# Side-chain swaps in a nanobody against putative biofilm stress and motility protein A

The target was putative biofilm stress and motility protein A from Enterobacteriaceae.

Target sequence: MKSTTLLALVFFSTLSLSVQAAQQIDQEQAAQRQSVGVVSVSNQSGSLDDVVRALDSKATKAGASYFRIVSAGTPADSSHWRGSAEIYR

Starting nanobody, numbered sequentially: QVQLQESGGGLVQAGGSLRLSCAASGSISSADDVTWYRQAPGKQREWVATMSRSGYPVYASSVEGRFTLSRDNAKNTVYLQMNSLKPEDTAVYYCNLHRGGKQYWGQGTQVTVSS

Predicted complex (target, then binder):
């Protein structure tokens, strides 16, 4: 009697999905894109550059390829920023 | 401490242009965000545009394509070129410098756009 042992090799391929950071674009560049929503930050410490980075992160996590800053500022003389960005595919 | 002085405001007809200046008494450094805000009577102060510390201009959507920031490091001055002005651009424009969690404000310059 022949005994055949079938070894099933389970390849655990970890597909590393590289999430590309969303690219900041201007109004002219955005005119050719489809808007897919808005992301915002509040109570952001630091500078406008920190606001831009935070909005980029949120756009990226939302699966957008592009974002455009539409508003920003420090409300009520706060040392903290708020901002919003439209996001695009 | 930094003192800021705006200039260049005035009365202009719709479609016209003005250039605002924000001159600093101390140096404007790579640690500073320089912002223009505006406030119309009875309204909340509105963000207009920021020259980020990295030298990177960012604009409110209501002014993008019409307003342009620039900086003259030798004069410690930031400019706001305002083109295609509309009556809704009428406001007192304030320069703001944000450095290390502190803000410094100018006294404001009036811009009036008549139709």
């Amino acid at each position: 009697m022949k005994s055949t042992t079938l070894l099933a090799l389970v390849f655990f391929s970890t597909l590393s999905l590289s999430v590309q950071a969303a690219q900041q674009i201007d109004q002219e560049q955005a005119a050719q894109r489809q808007s897919v929503g808005v992301v915002s930050v509040s109570n952001q410490s630091g500078s406008l550059d920190d606001v831009v980075r935070a909005l980029d992160s949120k756009a990226t996590k939302a699966g957008a390829s592009y974002f455009r800053i539409v508003s920003a500022g420090t409300p009520a003389d706060s040392s903290h920023w708020r901002g919003s960005a439209e996001i695009y595919r | 401490q930094v003192q800021l002085q705006e200039s260049g405001g005035g009365l202009v007809q719709a479609g016209g242009s003005l250039r605002l200046s924000c001159a600093a008494s101390g140096s404007i450094s790579s640690a500073d965000d320089v912002t223009w805000y505006r406030q119309a009577p009875g309204k909340q102060r509105e963000w207009v545009a920021t020259m980020s510390r990295s030298g990177y201009p960012v604009y409110a959507s209501s002014v993008e394509g019409r307003f342009t920031l620039s900086r003259d490091n030798a004069k410690n001055t930031v400019y706001l070129q305002m083109n295609s002005l509309k009556p809704e651009d009428t406001a007192v424009y304030y320069c703001n410098l944000h450095r290390g969690g502190k803000q410094y404000w100018g006294q404001g310059t009036q811009v009036t756009v008549s139709s």

Every structure and outcome here came from a computer prediction, and none was measured in a laboratory.

## 1. D33Y+S52N+Y59W

In the starting nanobody, CDR1 residue D33 lay against target S47, L48 and W81 and hydrogen-bonded to the L48 backbone. In CDR2, S52 touched target L48 and hydrogen-bonded to D49, while Y59 grazed target I69. The design came out far behind in the prediction. It had no reliable placement on the target, and the three swaps could not be judged separately.

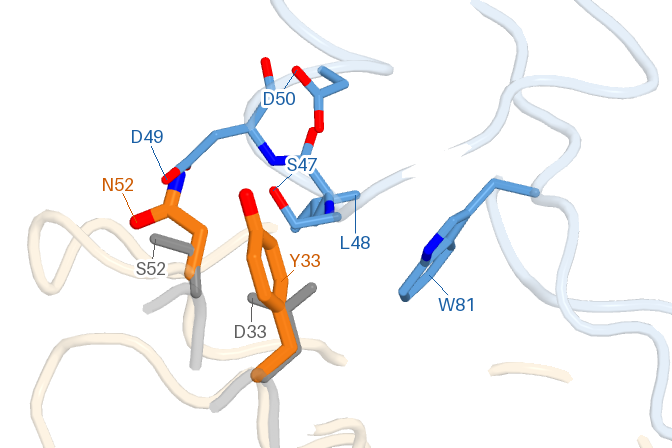
Binder D33Y and S52N laid onto the earlier pose, with old side chains gray, new ones orange, and target S47, L48, D49, D50 and W81 blue. These views use one predicted model apiece and draw its polar contacts as dashes; the text counts only contacts that most of the models share.

## 2. T50V+Y56T

Both swaps fell in CDR2, where T50 rested on target L48 and Y56 brushed target Q24. By the model, this design was much less likely to bind than the start. No dependable pose emerged. Valine resembles threonine without its hydroxyl, so that group may have mattered, but Y56T could equally have been responsible.

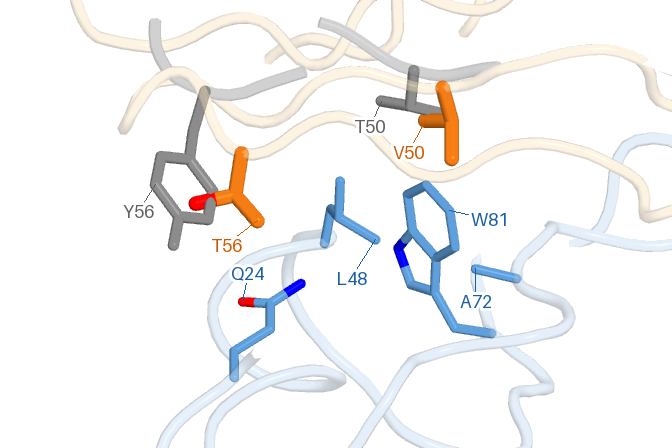
Binder T50V and Y56T with target Q24, L48, A72 and W81.

## 3. T50P+Y59F

Binder T50, against target L48, became proline, and Y59, at the edge of target I69, lost its hydroxyl. The predicted effect was strongly negative. The model could not place the binder with confidence. Proline lacks a backbone amide hydrogen and may have disturbed the local fold, although it was not tested alone.

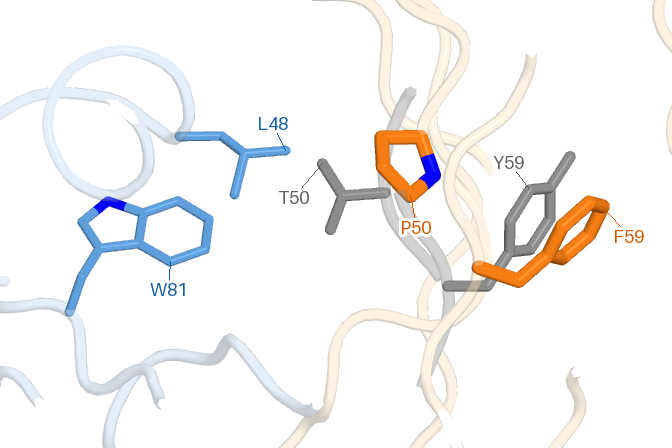
Binder T50P and Y59F with target L48 and W81.

## 4. S52N+Y56D

This design replaced binder S52, which contacted target L48 and D49, and Y56, which skimmed target Q24. It came out behind the start in the prediction. N52 still hydrogen-bonded to D49 but left L48, and D56 made no lasting contact. Either the lost packing or a new negative charge near the acidic D49 could have been the cost.

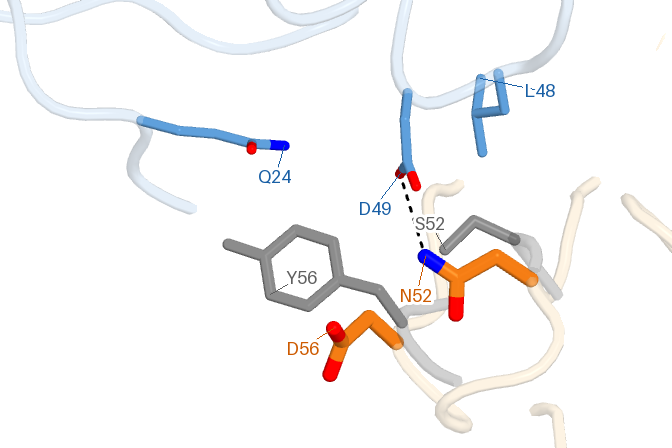
Binder S52N and Y56D with target Q24, L48 and D49.

## 5. H98S

In CDR3, H98 leaned on target W81 and formed a hydrogen bond with it. Serine made binding far less likely, by the model. The pose became uncertain, plausibly because so short a side chain could not replace a ring against the broad tryptophan surface.

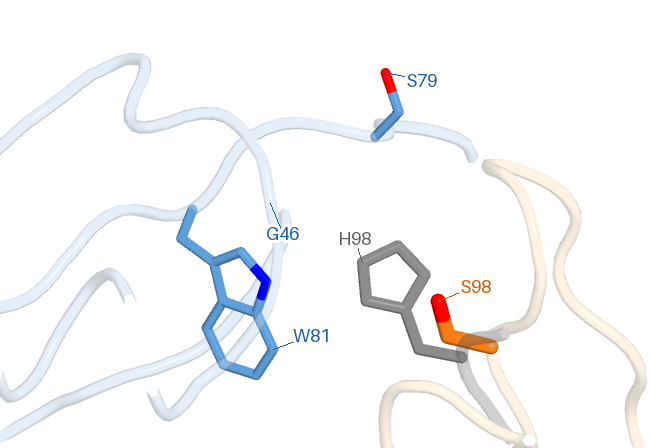
Binder H98S with target G46, S79 and W81.

## 6. D33N+Y56Q+G101V

Each CDR received a swap: at D33, beside target S47, L48 and W81; at Y56, close to target Q24; and at G101, just reaching target S79. The prediction put this design far behind, and the start remained the running best. No trustworthy complex was available to explain why. Losing the D33 charge was one possibility, and restricting a flexible glycine another.

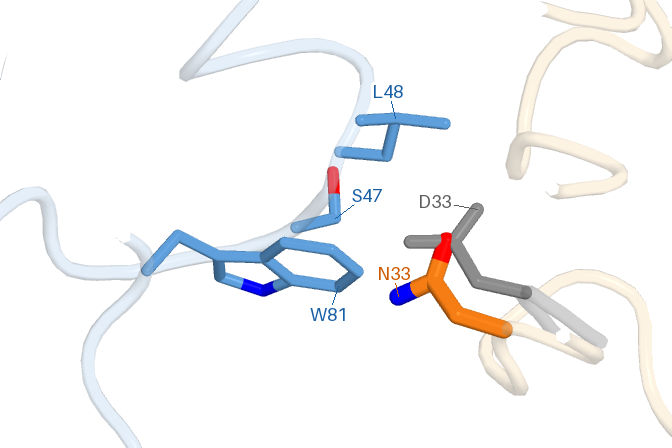
Binder D33N with target S47, L48 and W81.

## 7. Y56L+H98F

Binder Y56, marginally touching target Q24, and H98, the partner of target W81, both became nonpolar. The predicted effect was positive, and this design became the running best.

F98 lay against target T74, S79 and W81, while L56 only brushed target Q24, D49 and V52. Binder S54 and Q103 gained hydrogen bonds with target D49 and T74, respectively, whereas binder W47 lost target G73 and binder S61 lost its backbone bond to target V70. The histidine's hydrogen bond thus seemed dispensable when a ring remained, though the gain belonged to the pair.

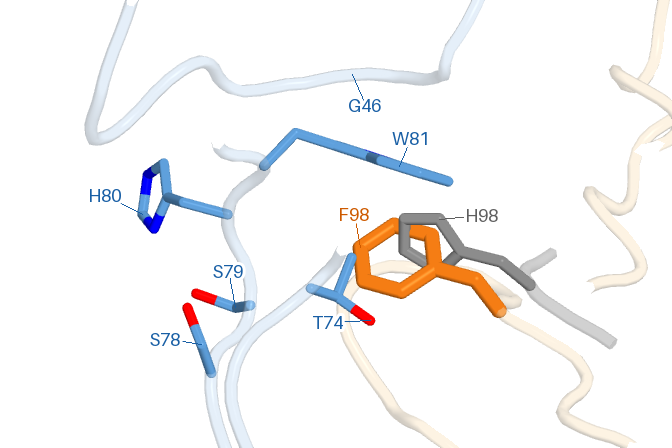
Binder H98F with target residues including T74, S79 and W81.

## 8. T50I+Q103T

Binder T50 touched target L48, and Q103 in CDR3 hydrogen-bonded to the target's T74 side chain and the backbone of T74 and S78. The design fell far behind the running best in the prediction. Its placement was unreliable. Isoleucine may have crowded L48, or threonine may have been too short to reach the target loop.

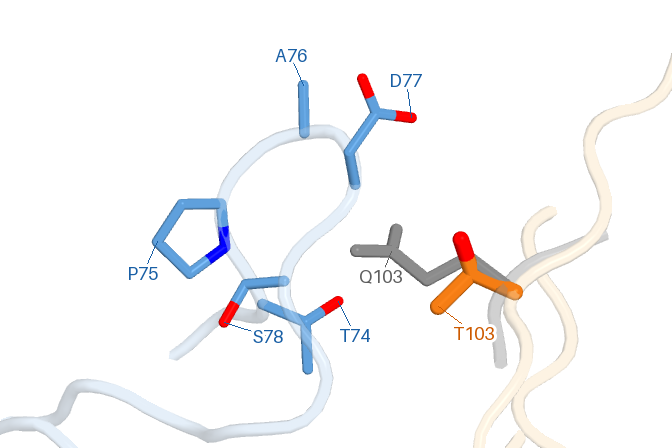
Binder Q103T laid onto the earlier pose, with target T74 through S78.

## 9. T50F

Here binder T50, next to target L48, was changed alone. The swap had a large negative predicted effect. The model found no convincing pose, suggesting that a bulky ring did not fit where threonine had sat against the target helix.

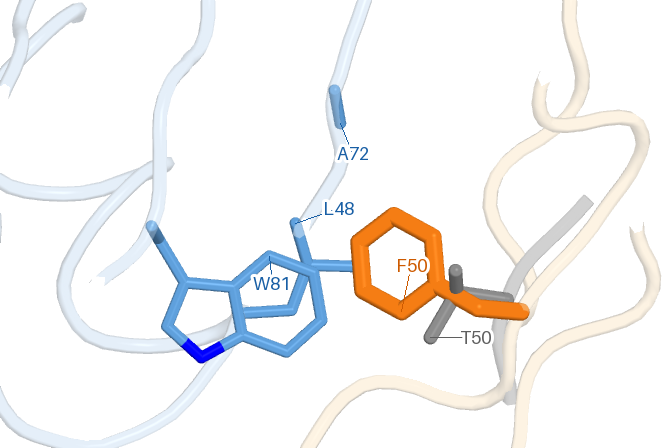
Binder T50F laid onto the earlier pose, with target L48, A72 and W81.

## 10. R53K

R53 in CDR2 rested on target S47 and hydrogen-bonded to it. With lysine, the nanobody was more likely to bind, by the model, and the swap joined the running best. K53 kept the positive charge but only grazed target D49, and binder Q103 lost its bond to the target's T74 backbone. These contacts did not explain the improvement.

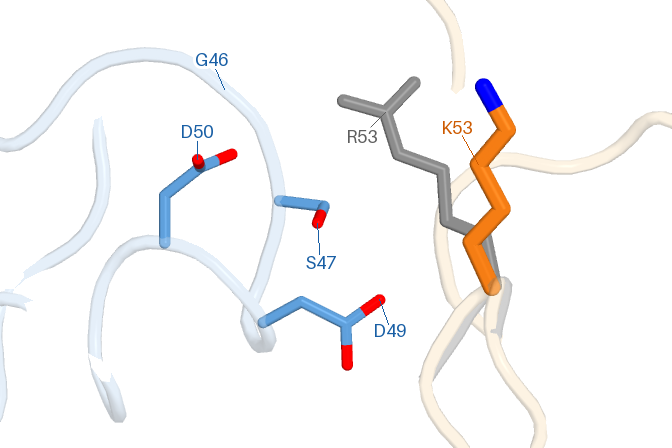
Binder R53K with target G46, S47, D49 and D50.

## 11. L56F+P57T+Q103K

Binder L56 lightly touched target Q24, D49 and V52, and its CDR2 neighbour P57 had no stable partner. Binder Q103 hydrogen-bonded to target T74 and the backbone of P75 and S78. The design came out ahead in the prediction, and all three swaps were carried forward.

In a shifted pose, F56 settled against target L48, V52 and I69, a hydrophobic patch suited to an aromatic ring. T57 made no steady contact. K103 kept the two backbone bonds, as suits an amine near carbonyl oxygens. In the framework, Y37 gained target P75 and A76 but lost a hydrogen bond to T74, and W47 exchanged target S71 for T74. Binder D33 lost target W81. Covering the patch was a plausible reason for the gain, but no swap was isolated.

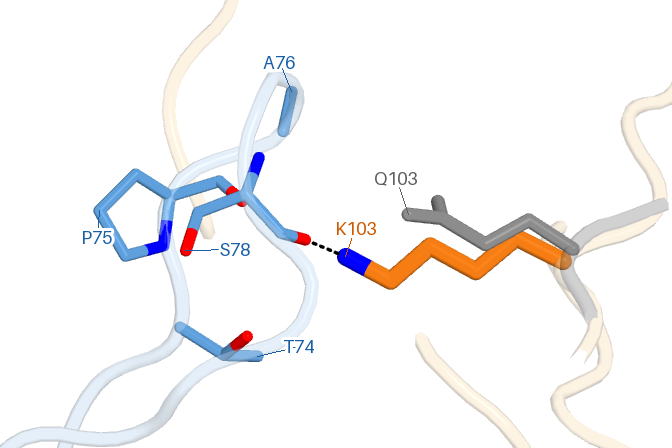
Binder Q103K, with the old binder laid onto the new pose, beside target T74, P75, A76 and S78.

## 12. D33F

Binder D33 still touched target S47 and L48 and hydrogen-bonded to the L48 backbone. By the model, phenylalanine left binding much less likely. No secure pose remained. Aspartate can accept a hydrogen bond from an exposed amide at the start of a helix, and a large nonpolar ring probably both removed that bond and crowded the site.

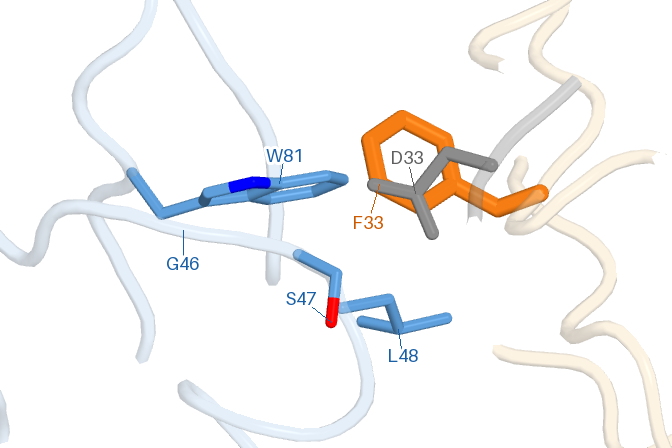
Binder D33F with target G46, S47, L48 and W81.

## 13. K53L+F56D

Binder K53 scarcely reached target D49, whereas F56 covered target L48, V52 and I69. Together the swaps were strongly negative in the prediction. The binding arrangement was left unresolved. Aspartate would suit the hydrophobic patch poorly, and both swaps made CDR2 more negative near D49, which may have added repulsion.

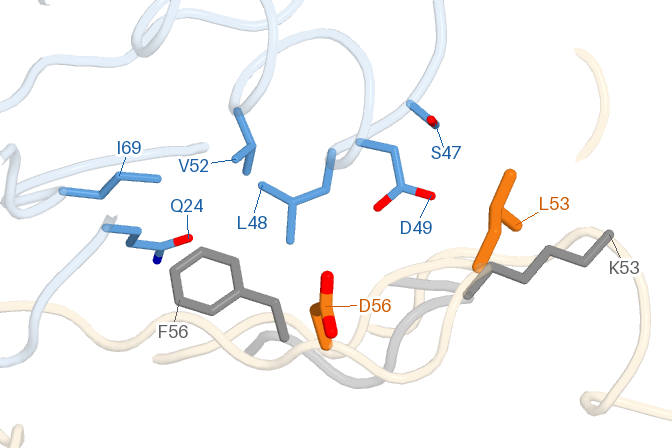
Binder K53L and F56D with target residues including L48, D49, V52 and I69.

## 14. S52A+F56R

This design removed the binder's S52 hydroxyl, bonded to target D49, and replaced F56 on the hydrophobic patch. It finished behind the running best in the prediction. A52 retained target L48 without the D49 bond. R56 formed a salt bridge with target D49, hydrogen-bonded to Q24 and touched V52, but left L48 and I69. The new polar contacts apparently did not repay those losses.

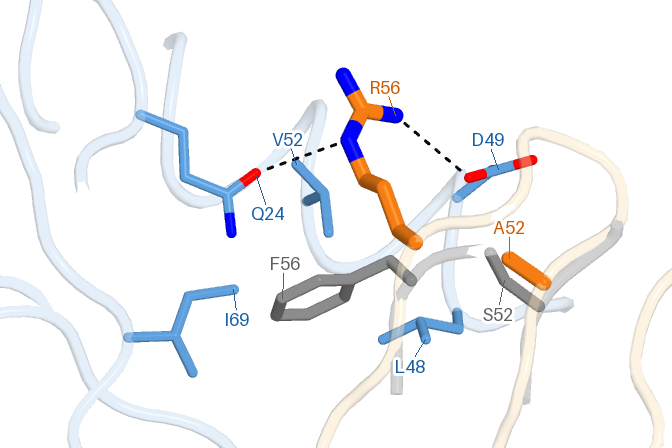
Binder S52A and F56R with target Q24, L48, D49, V52 and I69.

## 15. D32N

D32 in CDR1 made only glancing contact with target S47. The design came out about level in the prediction, and the swap was not kept. N32 touched S47 just as lightly, suggesting that charge mattered little at this peripheral position.

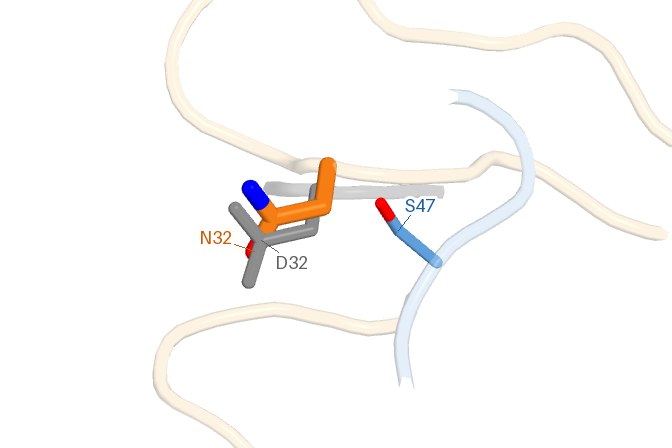
Binder D32N with target S47.

## 16. T50N+F56W

Binder T50 now lay against target L48 and W81, and F56 against target L48, V52 and I69. The model rated this design far less likely to bind. It offered no reliable pose. Asparagine may have been too polar for its neighbours, or tryptophan too large for the patch.

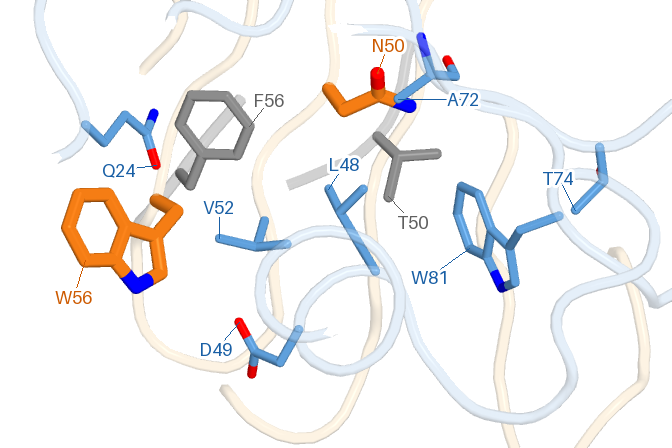
Binder T50N and F56W with target residues including L48, V52 and W81.

## What the predictions favored

Design 11 was the overall best, with a confidently modelled interface, and came out far ahead of the start in the prediction. It carried R53K+Y56F+P57T+H98F+Q103K.

Final sequence: QVQLQESGGGLVQAGGSLRLSCAASGSISSADDVTWYRQAPGKQREWVATMSKSGFTVYASSVEGRFTLSRDNAKNTVYLQMNSLKPEDTAVYYCNLFRGGKKYWGQGTQVTVSS

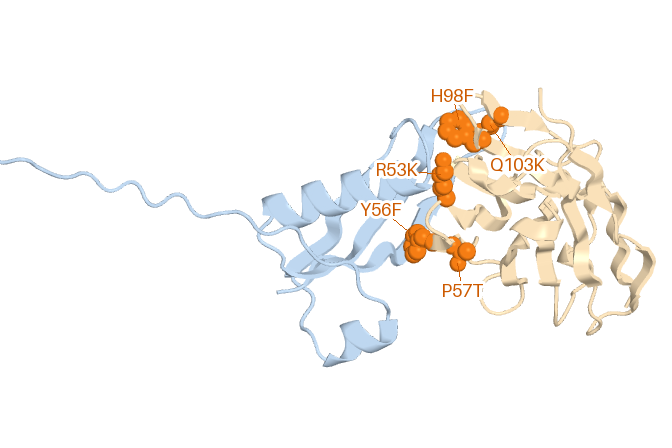
The whole final complex, with the target pale blue, the binder pale orange and side chains that differ from the start as orange spheres.

The predictions favored a binder that surrounded target L48 with modest side chains: aspartate at 33 to bond its backbone, threonine at 50 and valine at 58 for packing, and serines at 52 and 54 to bond the neighbouring D49. They also favored phenylalanine at 56, over target L48, V52 and I69, and at 98, which ended against target G46 and S47, though both arrived with other swaps. Along the target's A72–S78 stretch, framework aromatics Y37, W47 and W105 supplied packing alongside R45, all untested by swaps, while a long hydrogen-bond donor at 103 reached the backbone.

By the model, the changes to avoid were bulky rings at binder positions 33 and 50 and serine at 98, each strongly negative alone. Every other design that replaced D33, T50 or S52, or put a charge at 56, also fell behind in the prediction, although that evidence came from combined swaps.